The target is the bacterial small ribosomal subunit protein uS15: MVLSVNDRKEIMGKFQASAADTGSPAVQVALITERIKYLSGHLKANPKDFAGERGLTKLVGQRKRLLSYLKKKDFAKYTQVTKELNLRK

The starting binder is a nanobody: QVQLVESGGGLVQAGGSLRLSCAASGSTSSILEMGWYRQAPGKQRELVAVITKSGVKIYADSVEGRSTISSDNAKNTVYLQLSSLKPEDTAVYYCNAQAPDERNPLILNSYWGQGTQVTVSS

Here is the predicted structure of the unmutated complex.
């Protein structure tokens, strides 16, 4: 059976080859920052979502580790990313 | 559910330019980033460029200085301008979008278009 265009779009839509999985540290920091913003807004509206709070803490820790790596390995990119993402020291 | 449709691919001579477009439809307000990936025959799919919801732009080293990613939020469309094209840029270019799951905000769903062929002749 040959897959239709709609079947292929559905399969491609669920494919897990994302920037978060294979992207550079800078790309991963950028995505994590958007996720943190989204989840922070969600938690303001849903303060009893304790699993979400733990997830937010994990994302913040992951971003810190990636930023530390960037600072050591590519300071120019680190400076660019922190400036563009408006991250505080 | 997000659907992505790429356009703008084709045959171009080395040194030329091309503009790829990716139109998003469906639940687009939750998209956190959109980007372009490419896959040449026999090679792994690789990142080309990403633009986040906040407007941050990140490029792969292989296209830095030769590409510009941009967005038109009114049209839910992301563009990739490629210039100084080389034969090694020949690939299928795929649009990608990342959005949180409707039911579980800790899950990030990935959506892909069908791809558009770019062929750079020498």
């Amino acid at each position: 059976m040959v897959l239709s265009v709609n079947d292929r779009k559905e399969i491609m839509g669920k494919f897990q080859a994302s920037a978060a999985d294979t992207g550079s540290p800078a790309v991963q920091v950028a995505l994590i920052t958007e996720r943190i913003k989204y989840l922070s807004g969600h938690l303001k509206a849903n303060p009893k979502d304790f699993a979400g709070e733990r997830g937010l803490t994990k994302l913040v820790g992951q971003r810190k580790r990636l930023l530390s790596y960037l600072k050591k390995k590519d300071f120019a990119k680190y400076t660019q990313v922190t400036k563009e993402l408006n991250l505080r020291k | 559910q997000v659907q992505l449709v790429e356009s703008g691919g084709g045959l171009v001579q080395a040194g030329g330019s091309l503009r790829l477009s990716c139109a998003a439809s469906g639940s687009t307000s939750s998209i956190l980033e959109m980007g372009w990936y490419r896959q040449a025959p026999g090679k792994q799919r690789e990142l080309v460029a990403v633009i986040t919801k906040s407007g941050v732009k990140i490029y792969a080293d292989s296209v830095e200085g030769r590409s510009t990613i941009s967005s038109d939020n009114a049209k839910n469309t992301v563009y990739l301008q490629l210039s100084s094209l080389k034969p090694e840029d020949t690939a299928v270019y795929y649009c990608n979008a990342q959005a949180p799951d409707e039911r579980n905000p800790l899950i990030l769903n990935s959506y892909w278009g069908q791809g558009t062929q770019v062929t750079v002749s020498s």

Residues are numbered sequentially along each chain, not by an antibody scheme. Every structure and outcome here comes from computation rather than measurement.

The site is mostly helical. The nanobody's first binding loop, CDR1, lies against target Leu31, Glu34, Arg35 and Tyr38. CDR2 hydrogen-bonds to target Glu34 and Lys37 and touches Val27 and Leu85, while CDR3 covers the target from Arg35 to His42 and reaches Gly52 and Gly55. Each variant builds on the working design, the best so far.

## Leu32Val

Does Leu32Val in CDR1 damage predicted binding? It does, severely. Binder Leu32 rests against target Glu34, Arg35 and Tyr38, and with valine no reliable pose emerges. The shorter side chain probably cannot span that patch.

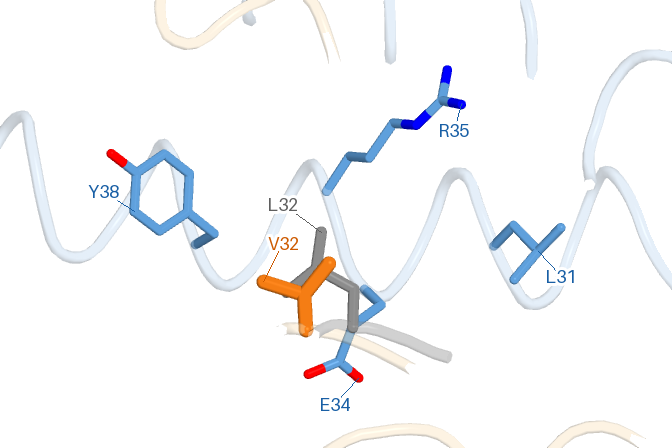
Leu32Val, with the old side chain in gray, the new one in orange, and target Leu31, Glu34, Arg35 and Tyr38 in blue. Each close-up shows one of several predicted models, with close polar atoms joined by dashes; some don't hold up in repeat predictions, and the text doesn't count them.

## Leu106Pro

Would Leu106Pro in CDR3 make modelled binding better or worse? Worse. Leucine touches target Leu39, Gly52 and Gly55, and its backbone hydrogen-bonds to Arg35. Proline loses that bond and the Gly52 contact, perhaps because its ring constrains the loop.

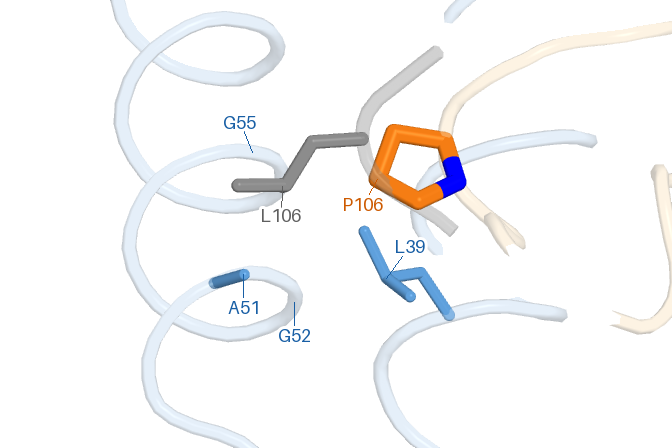
Leu106Pro beside target Leu39, Ala51, Gly52 and Gly55.

## Leu106Phe

Say we make Leu106Phe instead: gain, loss or no real change? A predicted loss. Phenylalanine keeps leucine's packing and adds target Ala51, but the pose shifts and the backbone bond to target Arg35 disappears. The ring may be too bulky to sit as leucine does.

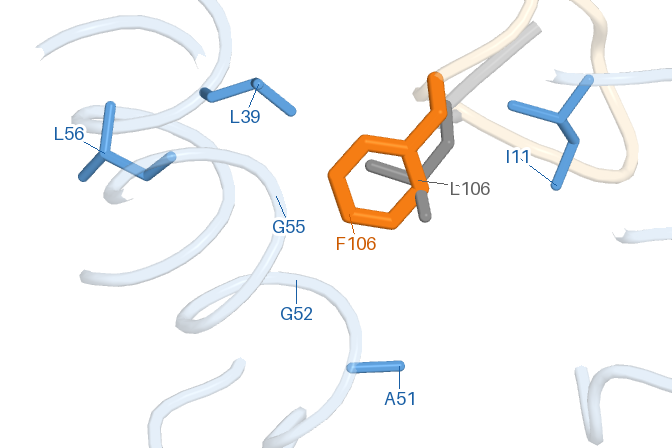
Leu106Phe near target Leu39, Ala51, Gly52 and Gly55, with the old binder laid onto the new pose.

## Leu32Pro, Glu33Val, Asn109Tyr

What do Leu32Pro and Glu33Val in CDR1, with Asn109Tyr in CDR3, do to the complex? They greatly weaken it in the prediction, leaving no dependable pose. Binder Leu32 and Glu33 both touched the target, the latter at Leu31, while Asn109 had no steady partner. The CDR1 swaps are the natural suspects, though neither is isolated.

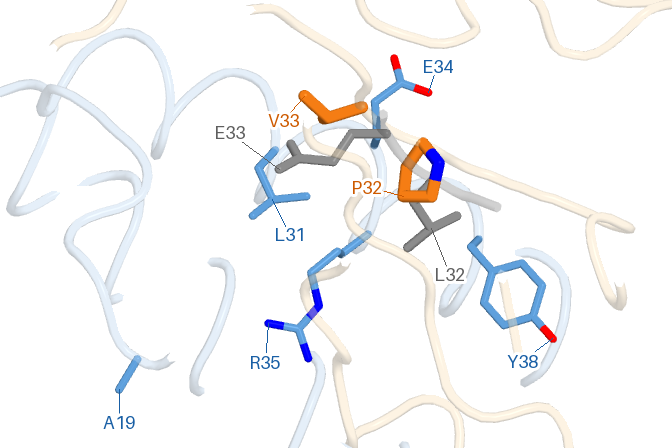
Leu32Pro and Glu33Val with target Leu31, Glu34, Arg35 and Tyr38.

## Leu32Met, Ser54Arg, Ile58Met

Does Leu32Met, joined by Ser54Arg and Ile58Met in CDR2, hurt? Yes, computed binding suffers. Met32 keeps leucine's partners, and Met58 extends from target Val27 to Ala26 and Ala30. Arg54 trades serine's hydrogen bonds for a salt bridge with target Glu34, but sits near the equally positive Lys37. That repulsion may contribute, as may a shift in pose.

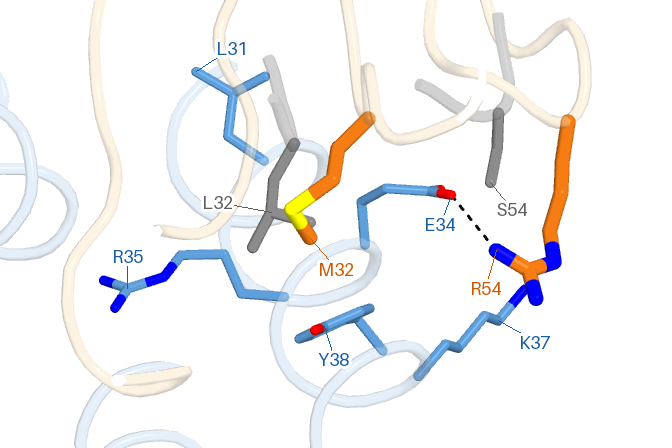
Leu32Met and Ser54Arg with target Glu34, Arg35, Lys37 and Tyr38.

## Leu108Arg

Would Leu108Arg in CDR3 make a better binder or a worse one? Far worse, by prediction. Leucine lies against target Arg35, so arginine would bring two positive charges together. That plausibly explains why no convincing pose remains.

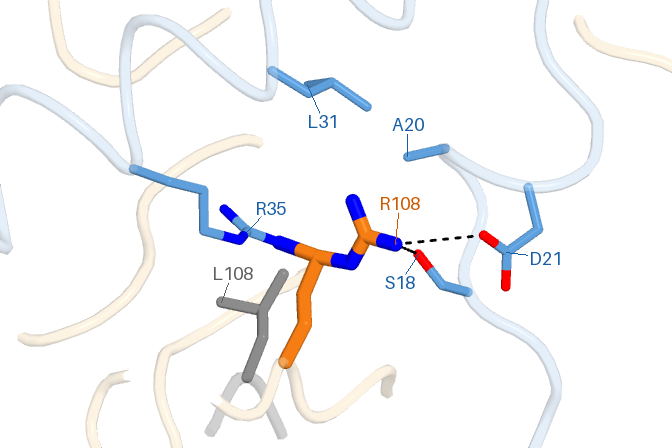
Leu108Arg near target Asp21, Leu31 and Arg35.

## Ser30Val

Suppose we put Ser30Val into CDR1: gain or loss? A predicted gain, and this variant becomes the working design. Serine had no steady contact, whereas valine grazes target Tyr38. The pose shifts, bringing binder Tyr37 against target Ala20 and binder Gln98 against target Leu31. That resettling may matter more than valine's own light touch.

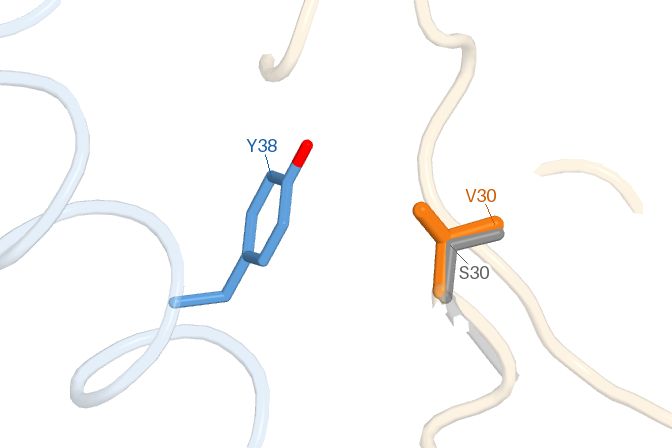
Ser30Val beside target Tyr38.

## Leu106Phe, Asn109Ile, Ser110Asp

How do Leu106Phe, Asn109Ile and Ser110Asp in CDR3 affect the complex? Its predicted strength falls sharply. In the working design, Asn109 touches target Phe15 and Ser110 brushes target Ser18, but this variant cannot be placed reliably. Leu106Phe was already unfavorable alone, and the others' share is unknown.

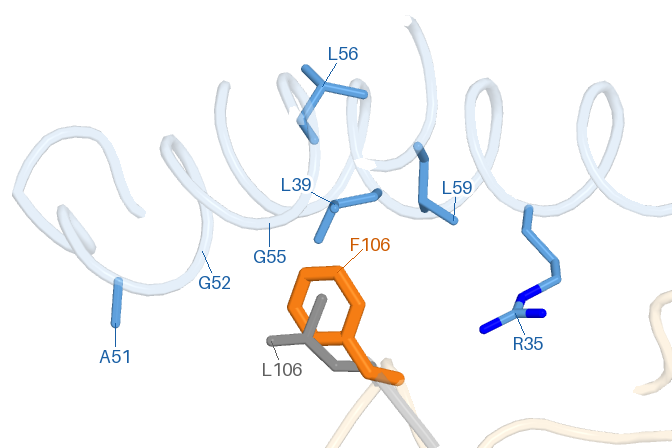
Leu106Phe among target Arg35, Leu39, Gly52 and Gly55.

## Glu33Phe, Ile58Phe, Pro100Phe

Do Glu33Phe, Ile58Phe and Pro100Phe, one in each loop, damage modelled binding? Yes, badly. Phe33 and Phe100 still meet target Leu31 and Tyr38, respectively, and Phe58 adds target Ala30 and Val81. Yet binder Thr52 and Ser54 lose hydrogen bonds to the target's Glu34 and Lys37 patch, suggesting that the added bulk disturbs the polar fit.

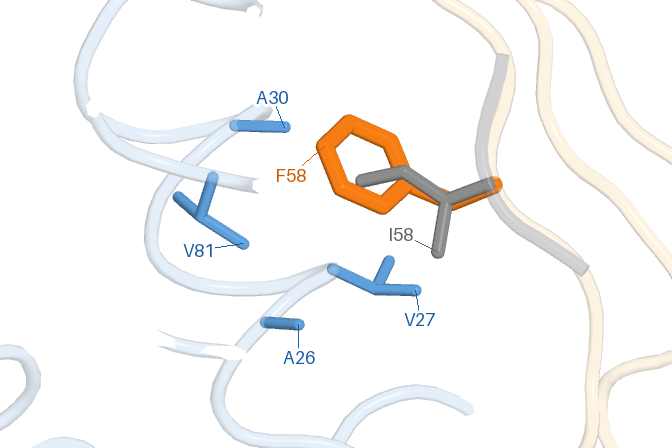
Ile58Phe with target Ala26, Val27, Ala30 and Val81.

## Ile107Leu, Leu108Ile, Tyr111Ile

Would Ile107Leu, Leu108Ile and Tyr111Ile in CDR3 help or hinder? Predicted binding is far worse. Positions 107 and 111 have no steady target contact before or after. Ile108 keeps target Arg35 but loses Leu31, and some packing elsewhere goes too. Altered branching may spoil the fit, though the other swaps could reshape the loop.

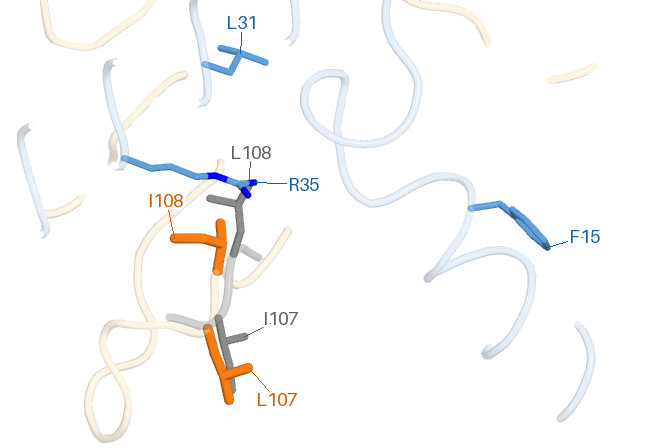
Leu108Ile and Ile107Leu near target Phe15, Leu31 and Arg35.

## Ser54Gly, Ile107Val, Tyr111Phe

Say we introduce Ser54Gly, Ile107Val and Tyr111Phe: gain, loss or neither? No real change is predicted, so the working design stays. Gly54 keeps the backbone bond to target Glu34 while giving up serine's side-chain bonds to Glu34 and Lys37. Val107 skims target Met12, and Phe111 has no steady partner. Serine's hydroxyl looks dispensable, unless the other swaps compensate.

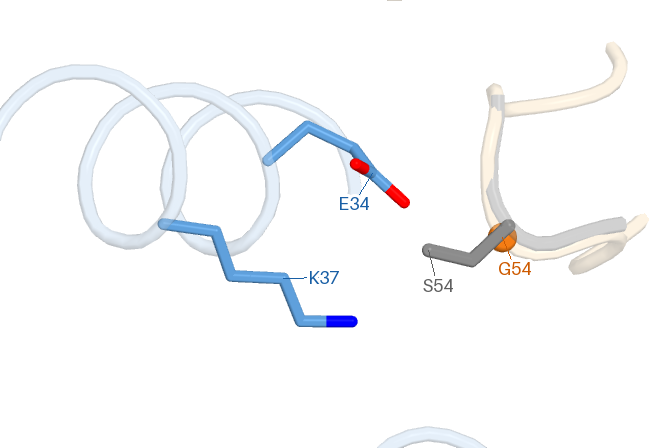
Ser54Gly beside target Glu34 and Lys37.

## Ser54Glu

What does Ser54Glu do to the modelled complex? It weakens it greatly. Serine's hydrogen-bonded arrangement gives way to an uncertain pose. Glutamate could in principle pair with target Lys37, but its size and repulsion from target Glu34 probably dominate.

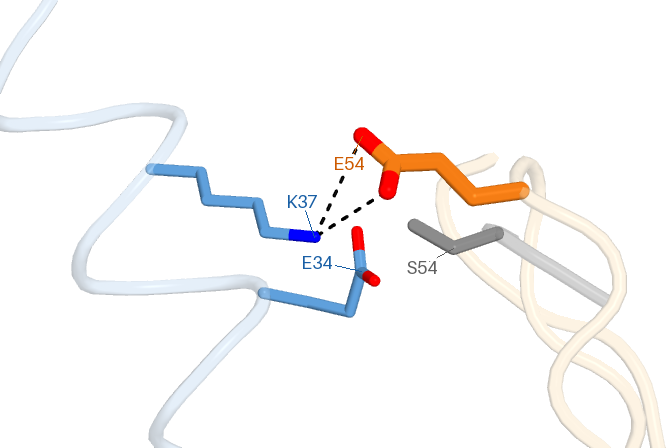
Ser54Glu with target Glu34 and Lys37.

## Ser54Tyr

Does the uncharged swap Ser54Tyr harm binding? The prediction says it does, heavily. Tyrosine leans on target Lys37 but makes none of serine's hydrogen bonds. The pose shifts, and binder Leu32 loses target Glu34. Size, as well as charge, seems to matter here.

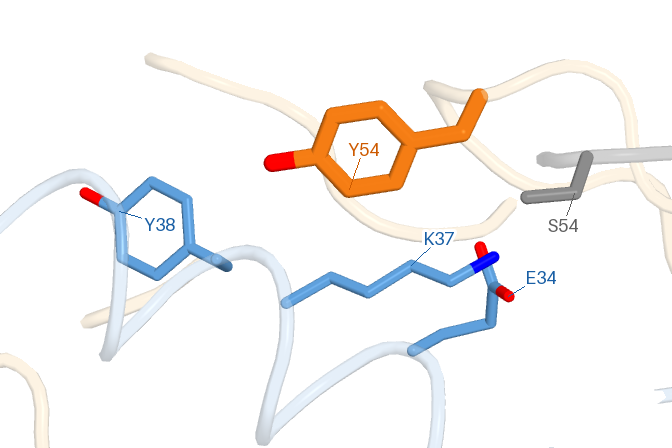
Ser54Tyr near target Glu34, Lys37 and Tyr38.

## Pro100Trp

Would Pro100Trp in CDR3 improve or worsen expected binding? It worsens it greatly. Proline sits against target Tyr38, and tryptophan leaves no trustworthy pose. Its double ring may simply need too much room.

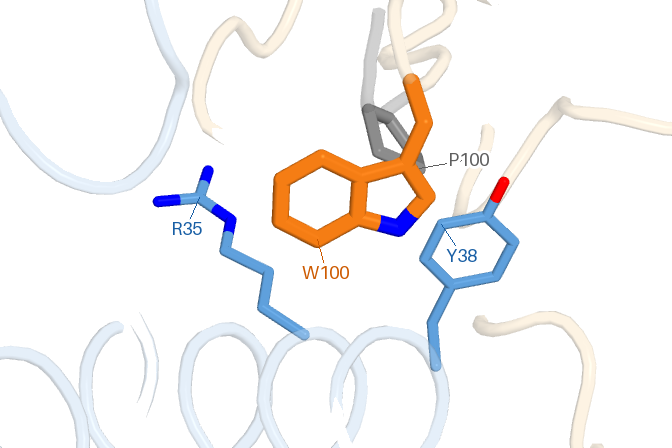
Pro100Trp with target Arg35 and Tyr38.

## Val56Ala

Suppose we make Val56Ala in CDR2: gain or loss? A computed gain, and the swap joins the working design. Valine touched target Glu84 and Leu85, while alanine keeps only Glu84. However, the backbone of binder Lys57 now hydrogen-bonds to target Glu84, and framework Asp61 and Glu64 form salt bridges with target Lys77. A smaller side chain may let these surfaces approach.

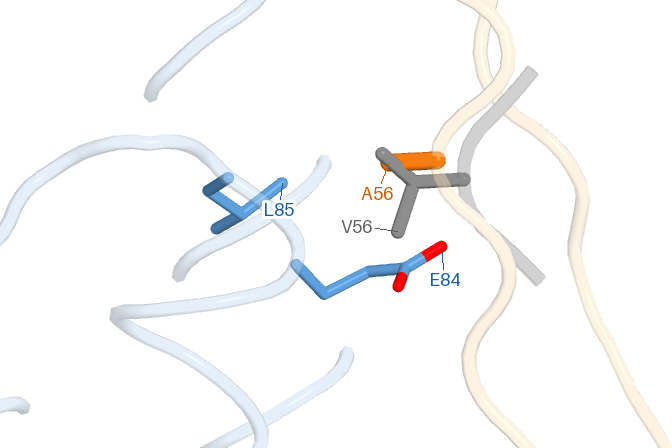
Val56Ala beside target Glu84 and Leu85.

## Pro100Val, Glu102Arg, Asn109Tyr

What do Pro100Val, Glu102Arg and Asn109Tyr in CDR3 do to the complex? They strengthen it in the prediction, and all are carried forward. Val100 keeps proline's contact with target Tyr38, Arg102 newly brushes that ring, and position 109 remains without a steady partner. Binder Val30 and Pro105 also settle against Tyr38, though binder Leu108 loses target Leu31. Better enclosure of the tyrosine is a plausible cause, but no single swap can claim the credit.

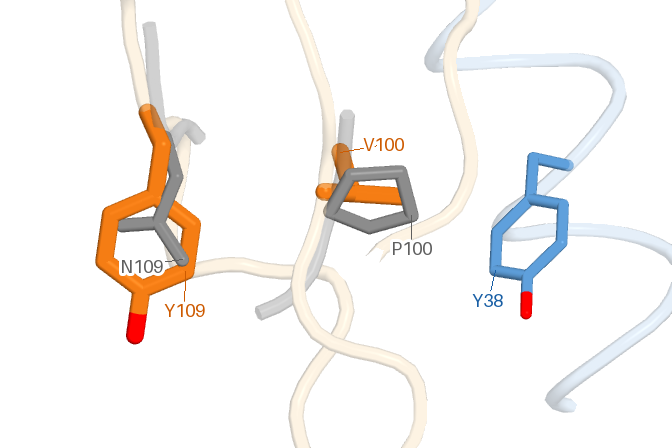
Pro100Val and Asn109Tyr with target Tyr38.

## Leu32Asn

Does Leu32Asn damage predicted binding? Yes, drastically, and no reliable pose survives. Asparagine is near leucine in size, but its polar amide probably cannot replace leucine's packing against target Tyr38 and the carbon stems of Glu34 and Arg35.

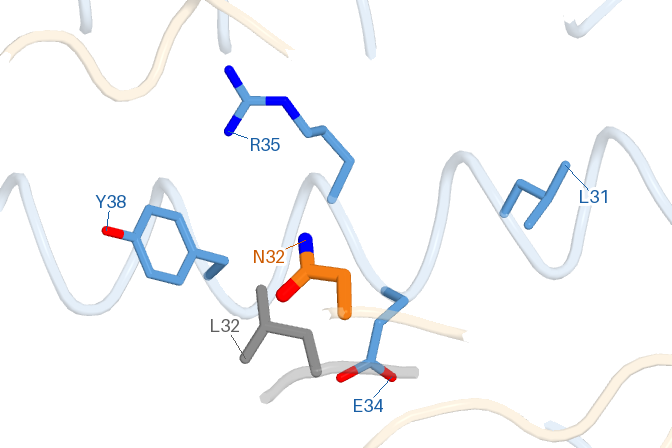
Leu32Asn among target Leu31, Glu34, Arg35 and Tyr38.

## Ala56Arg

Would Ala56Arg make modelled binding better or worse? Worse, so alanine stays. Arginine adds a hydrogen bond to the backbone of target Glu84 and reaches Leu85. But the pose shifts and binder Ser54 loses its bond to target Lys37, again suggesting that a small residue fits best at 56.

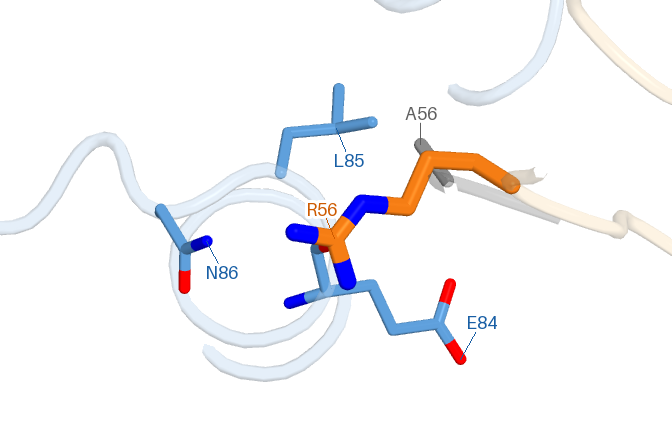
Ala56Arg with target Glu84, Leu85 and Asn86.

## What this target wants

The best design carries Ser30Val, Val56Ala, Pro100Val, Glu102Arg and Asn109Tyr. Its interface is confidently modelled, and it is predicted to bind far better than the start.

Its sequence is: QVQLVESGGGLVQAGGSLRLSCAASGSTSVILEMGWYRQAPGKQRELVAVITKSGAKIYADSVEGRSTISSDNAKNTVYLQLSSLKPEDTAVYYCNAQAVDRRNPLILYSYWGQGTQVTVSS

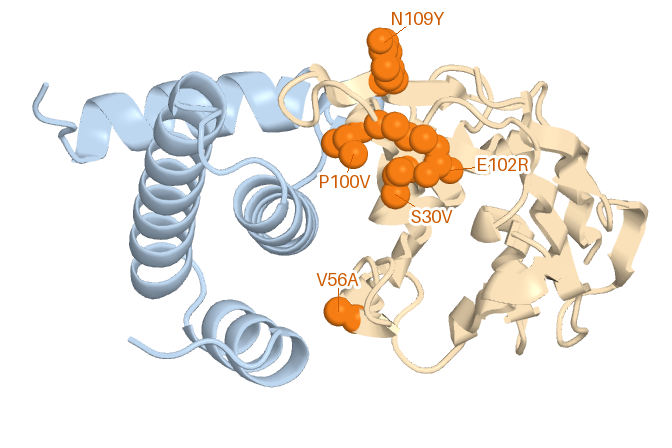
The whole final complex, with the target in pale blue, the binder in pale orange and side chains that differ from the start as orange spheres.

The predictions favor aliphatic side chains of the right shape along the target helix bearing Arg35, Tyr38 and Leu39. That means leucine at binder positions 32, 106 and 108, with the backbone bond from 106 to target Arg35 intact, and compact residues such as Val30, Val100 and Pro105 around target Tyr38.

In CDR2 they favor small residues: Thr52 and Ser54 to hydrogen-bond with target Glu34, with glycine apparently tolerated at 54, and alanine at 56, which seems to let its neighbors reach target Glu84 and Lys77.

They disfavor shortening Leu32 or making it polar, putting a positive charge at 108, and adding bulk at 54, 56, 100 or 106. Extra packing repeatedly fails to pay off when it comes with the loss of hydrogen bonds to target Glu34, Arg35 or Lys37.